# Shaping a minibinder against a ribonuclease P protein

Our target was the protein component of ribonuclease P from Campylobacter majalis, part of the enzyme that matures the 5′ ends of transfer RNAs. The site spanned helices, strands and a loop, where aromatic and aliphatic side chains lay among many lysines.

Here is the target: MGFESLKDSKEFSLVYKEAKKWHSDVCVLFYKPSQENKIAVVASKKVGKAVVRNKSKRLLKSAFVSIARDGLVSQGTYVMIAKGGLDNFSFVNILKSLKWSMKKLGCLR

And here is the 69-residue minibinder we began with: EEIIEEFFRKFFEMAEKEKKKVTNMHFIISEDGTFLAIFYYDEKTGKTMQFFYDADIGEFDEFEIEFDQ

Folding the sequences together gives this model.
């Protein structure tokens, strides 16, 4: 199952307007059912400087891809807003937190 | 209503303080009213930005929207 990046602010806007969201220690996860599989991972200024923000985004994206390779994620558009301190978590704990968030939103079986 | 006014006030205060040159601005509010965002282009930096408020966090924040990820 492959996911494409969101391409413009209009796509983000639609997700924020319509999606359900869940807060965890690692991110705010937005999920909107859709006919296309799309993903965005973003990090705010409060996460840190650019190096920390880029690492945090890569960690979240890698965790999501790992979960999706198991083949049980729902089709749709996902937006994740990274939270500060994420880069101090082990990858296993990031996976657990993200899986829990996805289960709470009903997008992981 | 009152949160929308405060949201725009905070946005313009931030934009003035950081000397942003704001263009192509548009606003959204989530269906449940708990998430507000302004998307804009900052001509000073050439970056597309999102300024937002999440009622569950109770804070204003922003990030650069990057489309290469």
């Amino acid at each position: 199952m492959g996911f494409e990046s969101l391409k413009d602010s209009k796509e983000f806007s639609l997700v924020y307007k319509e999606a359900k969201k869940w807060h965890s220690d690692v991110c705010v996860l937005f999920y909107k059912p859709s006919q296309e599989n799309k993903i965005a991972v973003v990090a705010s200024k409060k996460v840190g400087k650019a190096v920390v923000r880029n690492k945090s985004k890569r960690l979240l994206k890698s965790a999501f891809v790992s979960i999706a390779r198991d083949g049980l994620v729902s089709q749709g558009t996902y937006v994740m807003i990274a939270k500060g301190g994420l880069d101090n978590f082990s990858f296993v704990n990031i996976l657990k937190s993200l899986k829990w968030s996805m289960k709470k939103l009903g997008c992981l079986r | 209503e009152e949160i929308i006014e405060e949201f725009f006030r905070k946005f313009f205060e931030m934009a003035e303080k950081e000397k942003k040159k704001v263009t192509n601005m548009h606003f959204i509010i989530s269906e449940d009213g708990t998430f507000l965002a302004i998307f804009y282009y900052d001509e000073k930096t050439g970056k597309t930005m999102q300024f937002f408020y999440d009622a569950d966090i109770g804070e204003f924040d922003e990030f650069e929207i990057e489309f290469d990820q």

Every structure and binding effect described here was predicted by computation, not measured. A script chose the substitutions, and each mutant was built on the running best and compared with it.

## 1. I65L

We begin in the binder's tail loop, where Ile65 rested against target Phe12. With leucine there, predicted affinity increased, and this mutant became the running best. Leu65 kept that contact and also reached target Ser9. The two side chains are isomers, so the benefit probably came from shape.

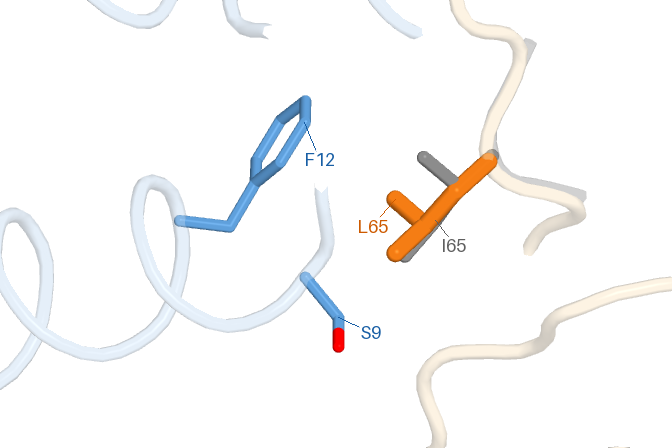
I65L beside target Ser9 and Phe12, with the old side chain gray, the new one orange and target residues blue. Dashes in these pictures mark polar contacts in a single prediction; some don't hold up in repeat predictions, and the text doesn't count them.

## 2. F67V

Further along the tail, binder Phe67 lay across target Lys7, Asp8 and Phe12. Valine made the modelled interaction weaker and was dropped. Val67 found no lasting partner, presumably because it was too short to reach the surface the ring had covered.

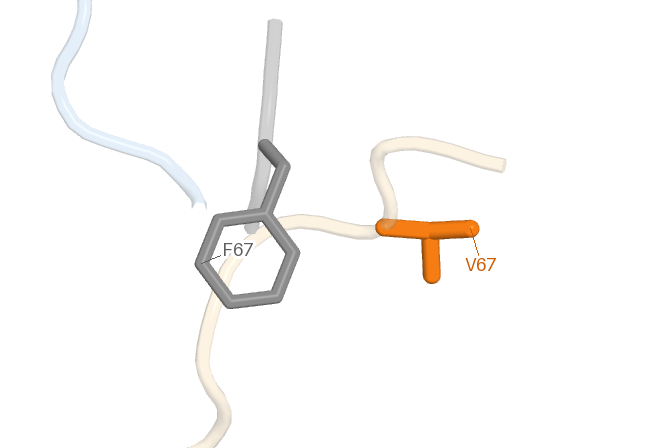
F67V, with the old binder overlaid on the new pose and no target residue near enough to draw.

## 3. F60H+E62D+D68E

In the binder's fourth strand, Phe60 made a backbone hydrogen bond to target Lys46, and Glu62 grazed target Ser44 and Lys45. In its tail, Asp68 brushed target Ser5. Predicted affinity decreased, so the running best stood. Those contacts survived and Glu68 also brushed target Lys61, while binder Phe63 lost target Ile81. These changes offered no clear explanation.

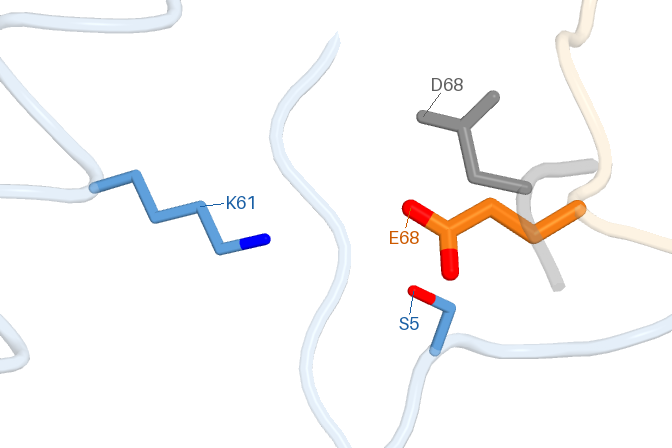
D68E with target Ser5 and Lys61.

## 4. F39I+Q50S+D68N

Binder Phe39, in the second strand, faced target Ser9, Phe12, Ser13 and Tyr16 along a helix. Binder Gln50, in the third, hydrogen-bonded to that tyrosine, and Asp68 skimmed target Ser5. The modelled interaction got much stronger, and all three substitutions were carried forward.

The new residues kept the same partners, while binder Ile28 gained contact with target Ser13 and binder Glu31 settled against target Lys17. Binder Phe35 lost target Ile81, and Leu65 lost target Ser9. Perhaps smaller side chains let the sheet sit closer to the helix, though no single substitution could take the credit.

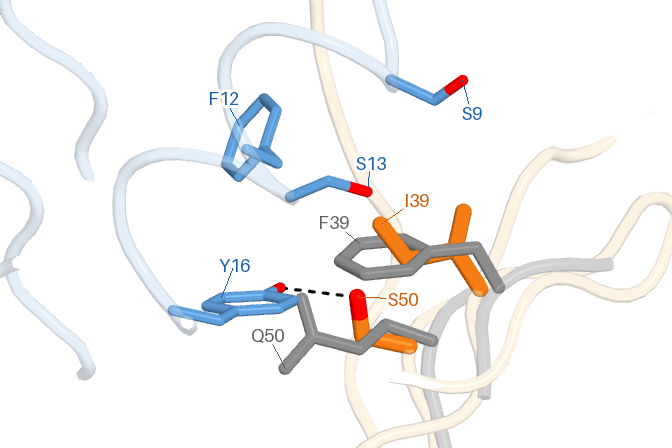
F39I and Q50S with target Ser9, Phe12, Ser13 and Tyr16.

## 5. E2T+F63V

Binder Glu2 had no regular partner, whereas Phe63, in the fourth strand, touched target Tyr16, Val42, Ser44 and Ile81. Predicted affinity increased, giving us a new running best. Thr2 stayed out of the interface, and Val63 lay along target Val42, Ala43 and Ser44. Binder Gln69 also gained a backbone hydrogen bond to target Lys61. Valine, compact and at home in strands, seemed the likelier cause, but it was not tested alone.

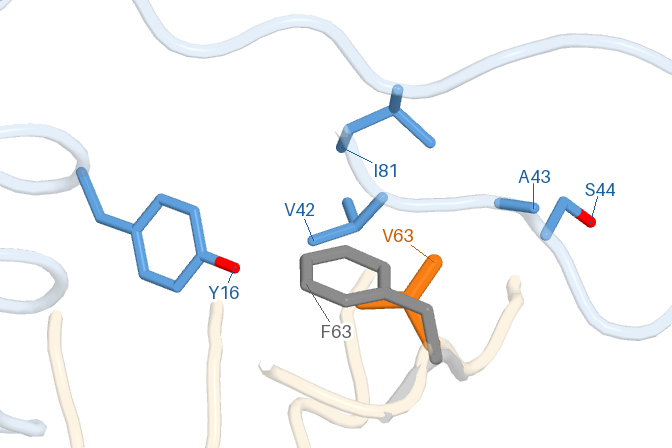
F63V with target Tyr16, Val42, Ala43, Ser44 and Ile81.

## 6. I28F+I29R+F67E

In the binder's first strand, Ile28 met target Ser13, Tyr16 and Lys17, and Ile29 just reached that lysine. Binder Phe67 now covered target Lys7, Asp8, Ser9 and Phe12. Predicted affinity decreased sharply, and the mutant was discarded.

Phe28 lost target Tyr16, Arg29 remained marginal, and Glu67 left its patch for a salt bridge with target Lys57, which binder Glu66 lost. Giving up nonpolar contact merely to exchange salt bridges was plausibly a poor trade.

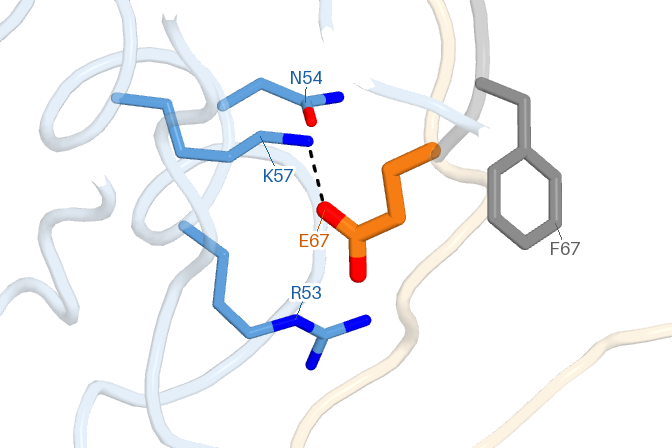
F67E with target Arg53, Asn54 and Lys57, the old binder overlaid on the new pose.

## 7. T34S

Thr34, in a binder loop, hydrogen-bonded to target Lys21. Serine left predicted affinity essentially unchanged and was not adopted. It made the same bond, suggesting that threonine's methyl group added little.

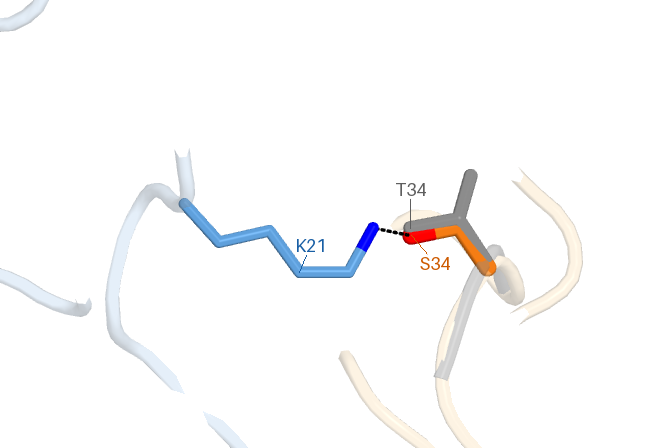
T34S with target Lys21.

## 8. D56E+I57Y

In another binder loop, Asp56 formed a salt bridge with target Lys21, and Ile57 leaned on target His23. The modelled interaction held about level, and the running best stayed. Both new residues touched that histidine, and the bridge disappeared. Either it mattered little or the new contacts made up for it.

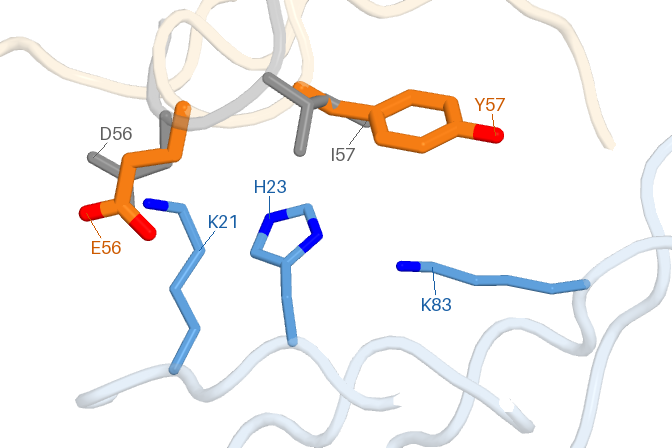
D56E and I57Y with target Lys21, His23 and Lys83.

## 9. S30D+F67I

Binder loop residue Ser30 lay at the fringe of target Tyr16 and Lys17, while Phe67 covered target Lys7 to Ser9 and Phe12. The modelled interaction got weaker, so neither substitution was kept.

Ile67 retained the ring's partners, and Asp30 formed a salt bridge with target Lys21, but binder Glu31 no longer rested against target Lys17 and Glu18. Isoleucine may have replaced a flat ring poorly, or aspartate may have disturbed its loop.

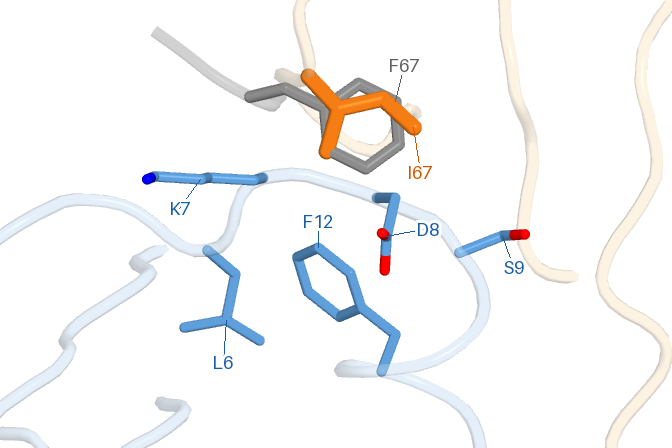
F67I with target Leu6, Lys7, Asp8, Ser9 and Phe12.

## 10. S30I+F52W+F60E

Binder Ser30 grazed target Tyr16 and Lys17, third-strand Phe52 touched target Ile81, and the backbone of Phe60 bonded to target Lys46. A large decrease in predicted affinity ruled this mutant out.

Ile30 stayed peripheral and Glu60 kept the backbone bond, but Trp52 shifted to target His23 and Val28. Binder Glu18 also lost its salt bridge to target Lys45. The bulkier indole may have unsettled the fit, although its effect was not isolated.

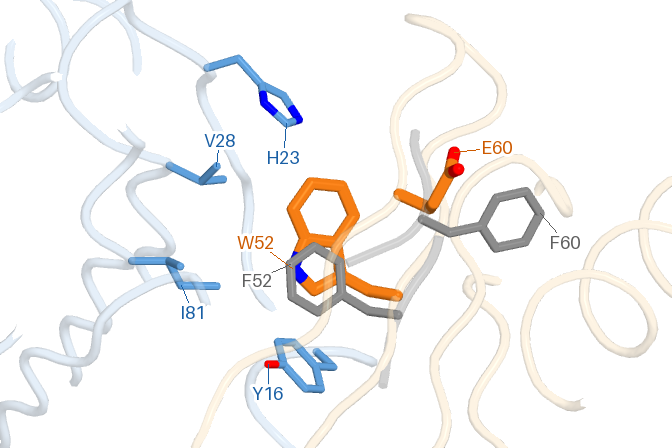
F52W and F60E with target Tyr16, His23, Val28 and Ile81.

## 11. I39F+V63F+L65I

Here three binder positions returned to their starting residues. Ile39 had touched target Phe12, Ser13 and Tyr16, Val63 had lined target Val42 to Ser44, and Leu65 had met target Phe12. The modelled interaction became much weaker, and the reversions were dropped.

Phe39 added target Ser9, Phe63 met target Tyr16, Val42 and Ile81, and Ile65 kept its partner. However, binder Ile28 lost target Ser13 and Lys17, consistent with large rings propping the sheet away from the helix.

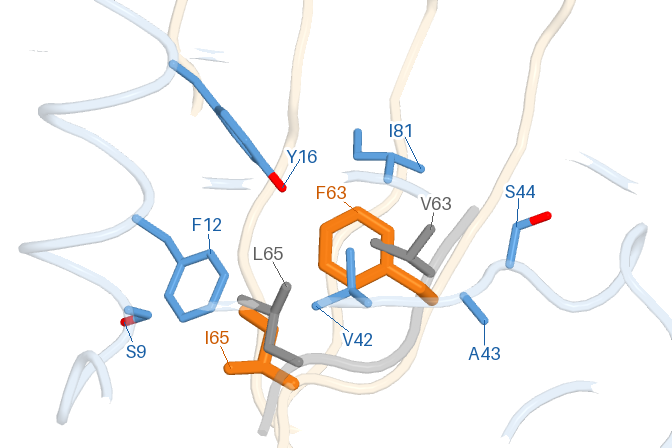
V63F and L65I with target Ser9, Phe12, Tyr16, Val42, Ala43, Ser44 and Ile81.

## 12. I28G

Now take binder Ile28 alone, sitting against target Ser13, Tyr16 and Lys17. Predicted affinity decreased with glycine, so isoleucine stayed. Gly28 held none of those contacts. Lost packing was the likely cause, perhaps together with a more flexible strand.

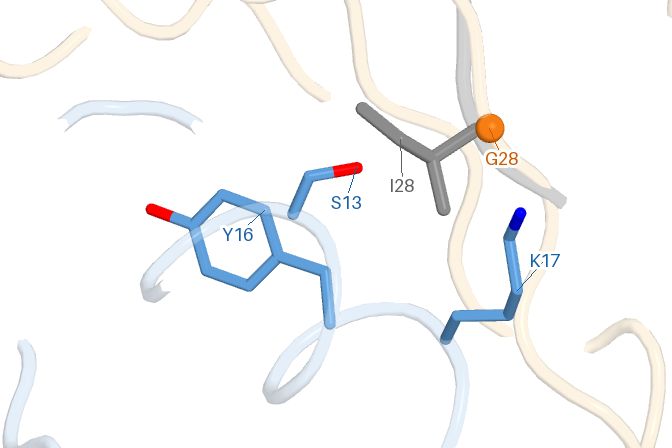
I28G with target Ser13, Tyr16 and Lys17.

## 13. F35T+A37W+L65F

In the binder's second strand, Phe35 touched target Tyr16, Lys21 and Phe30, and Ala37 faced the same tyrosine. In its tail, Leu65 met target Phe12. Predicted affinity decreased steeply, and nothing was carried forward.

Thr35 kept only target Lys21, Trp37 reached target Tyr16 and Phe30, and Phe65 touched target Phe12 and Tyr16. Losing the ring at 35, crowding the tyrosine, or both could have been responsible.

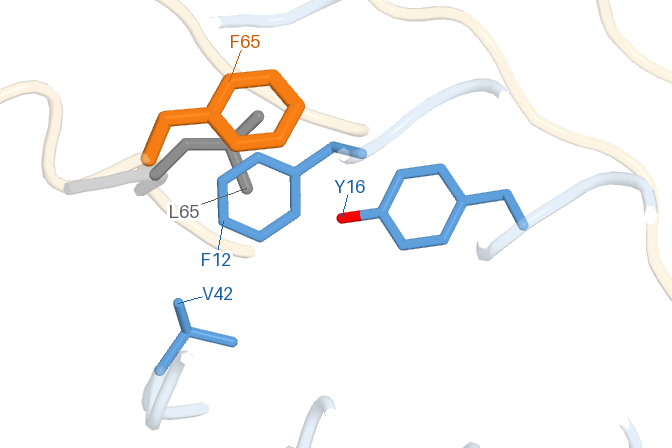
L65F with target Phe12, Tyr16 and Val42.

## 14. F60Y

Binder Phe60 engaged target Lys46 through its backbone. With tyrosine, the modelled interaction was about as strong, and the running best stood. The hydrogen bond persisted, as we might expect when the side chain takes no part in it.

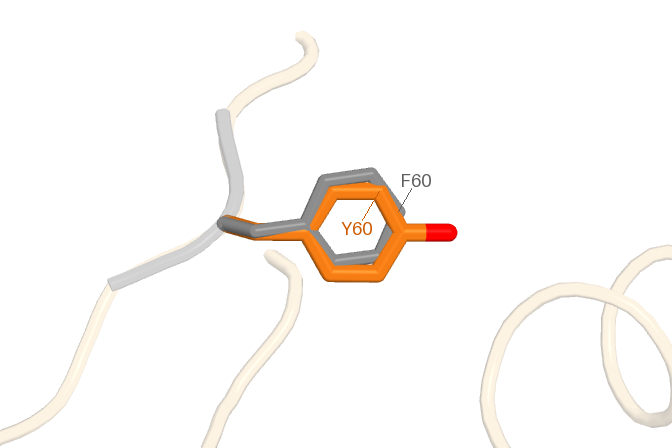
F60Y, with no target residue near enough to draw.

## 15. E18K

Glu18, in the binder's helix, formed a salt bridge with target Lys45. Reversing the charge made no appreciable difference to predicted affinity, and glutamate stayed. Lys18 had no lasting target contact, and binder Lys20 no longer sat near target Lys45. The bridge may have been worth little, or eased repulsion may have offset its loss.

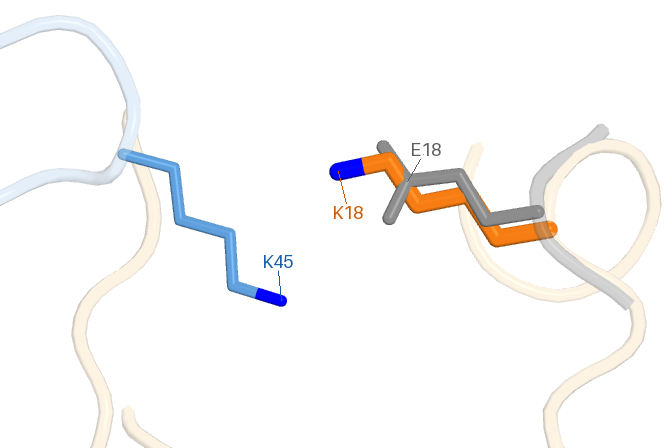
E18K with target Lys45.

## 16. I57A

Binder Ile57 leaned from its loop onto target His23. Predicted affinity hardly moved, and alanine was not kept. Ala57 only grazed the histidine, so that packing probably contributed little.

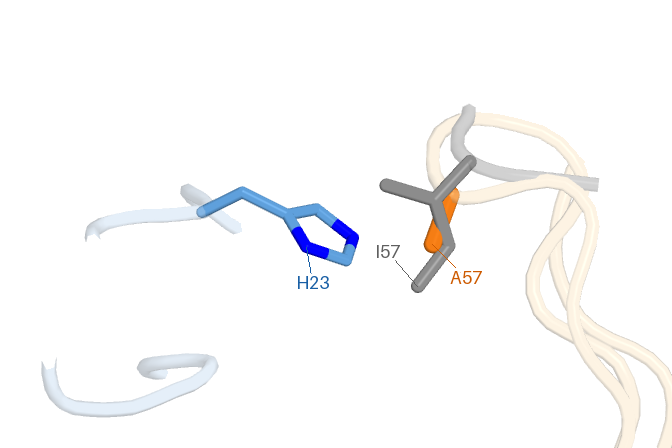
I57A with target His23.

## 17. E66A

In the binder's tail, Glu66 paired with target Lys57. The modelled interaction remained much the same, leaving the running best in place. Ala66 gave up the salt bridge and lightly brushed target Leu6, Phe12 and Val42. Water competes for charged groups, which may explain why the pair was dispensable.

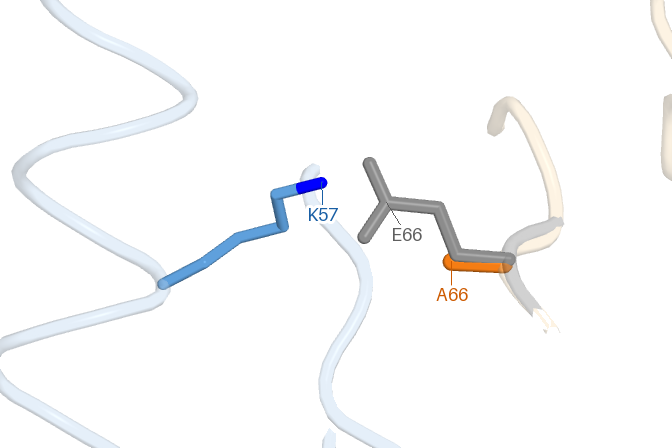
E66A with target Lys57.

## 18. I28V

We return to binder Ile28 and its partners, target Ser13, Tyr16 and Lys17. Valine gave similar predicted affinity and was not adopted. It held the tyrosine and lysine, while binder His26 gained a hydrogen bond to the serine. Unlike glycine, valine apparently supplied enough nonpolar surface.

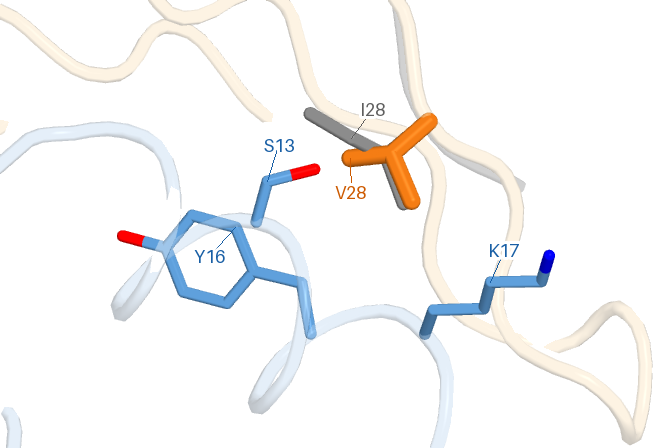
I28V with target Ser13, Tyr16 and Lys17.

## What this target wanted from a binder

The overall best was mutant 5, carrying E2T+F39I+Q50S+F63V+I65L+D68N. Its predicted affinity was far higher than that of the starting design, and its interface was modelled with confidence.

Here is its sequence: ETIIEEFFRKFFEMAEKEKKKVTNMHFIISEDGTFLAIIYYDEKTGKTMSFFYDADIGEFDEVELEFNQ

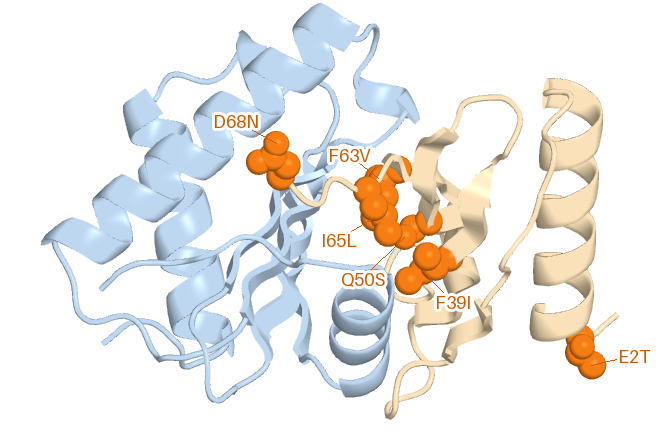
The whole final complex, with the target pale blue, the binder pale orange and side chains that differ from the start as orange spheres.

So what should we take away? Around target Phe12, Tyr16 and Val42, the predictions favored compact binder side chains: aliphatic Ile39, Val63 and Leu65, with a small hydrogen-bonding Ser50. Of those, only Leu65 was tested alone. They also favored isoleucine or valine at binder position 28 and an aromatic ring at 67. Binder Phe35 and Phe52 looked worth keeping, though they were only changed in combination.

The binder's fourth strand made hydrogen bonds along target Ser44 to Lys46, and binder Asp54 engaged target Lys21 and His23, but the value of these contacts was not isolated. Binder positions 18, 34, 57 and 66 tolerated the single substitutions tried, as did 60 with tyrosine.

The predictions argued against adding large rings at the center of the interface, stripping the side chain from binder position 28, or replacing binder Phe67. Despite this target's many lysines, they appeared to favor close nonpolar fit over any one of the salt bridges tested.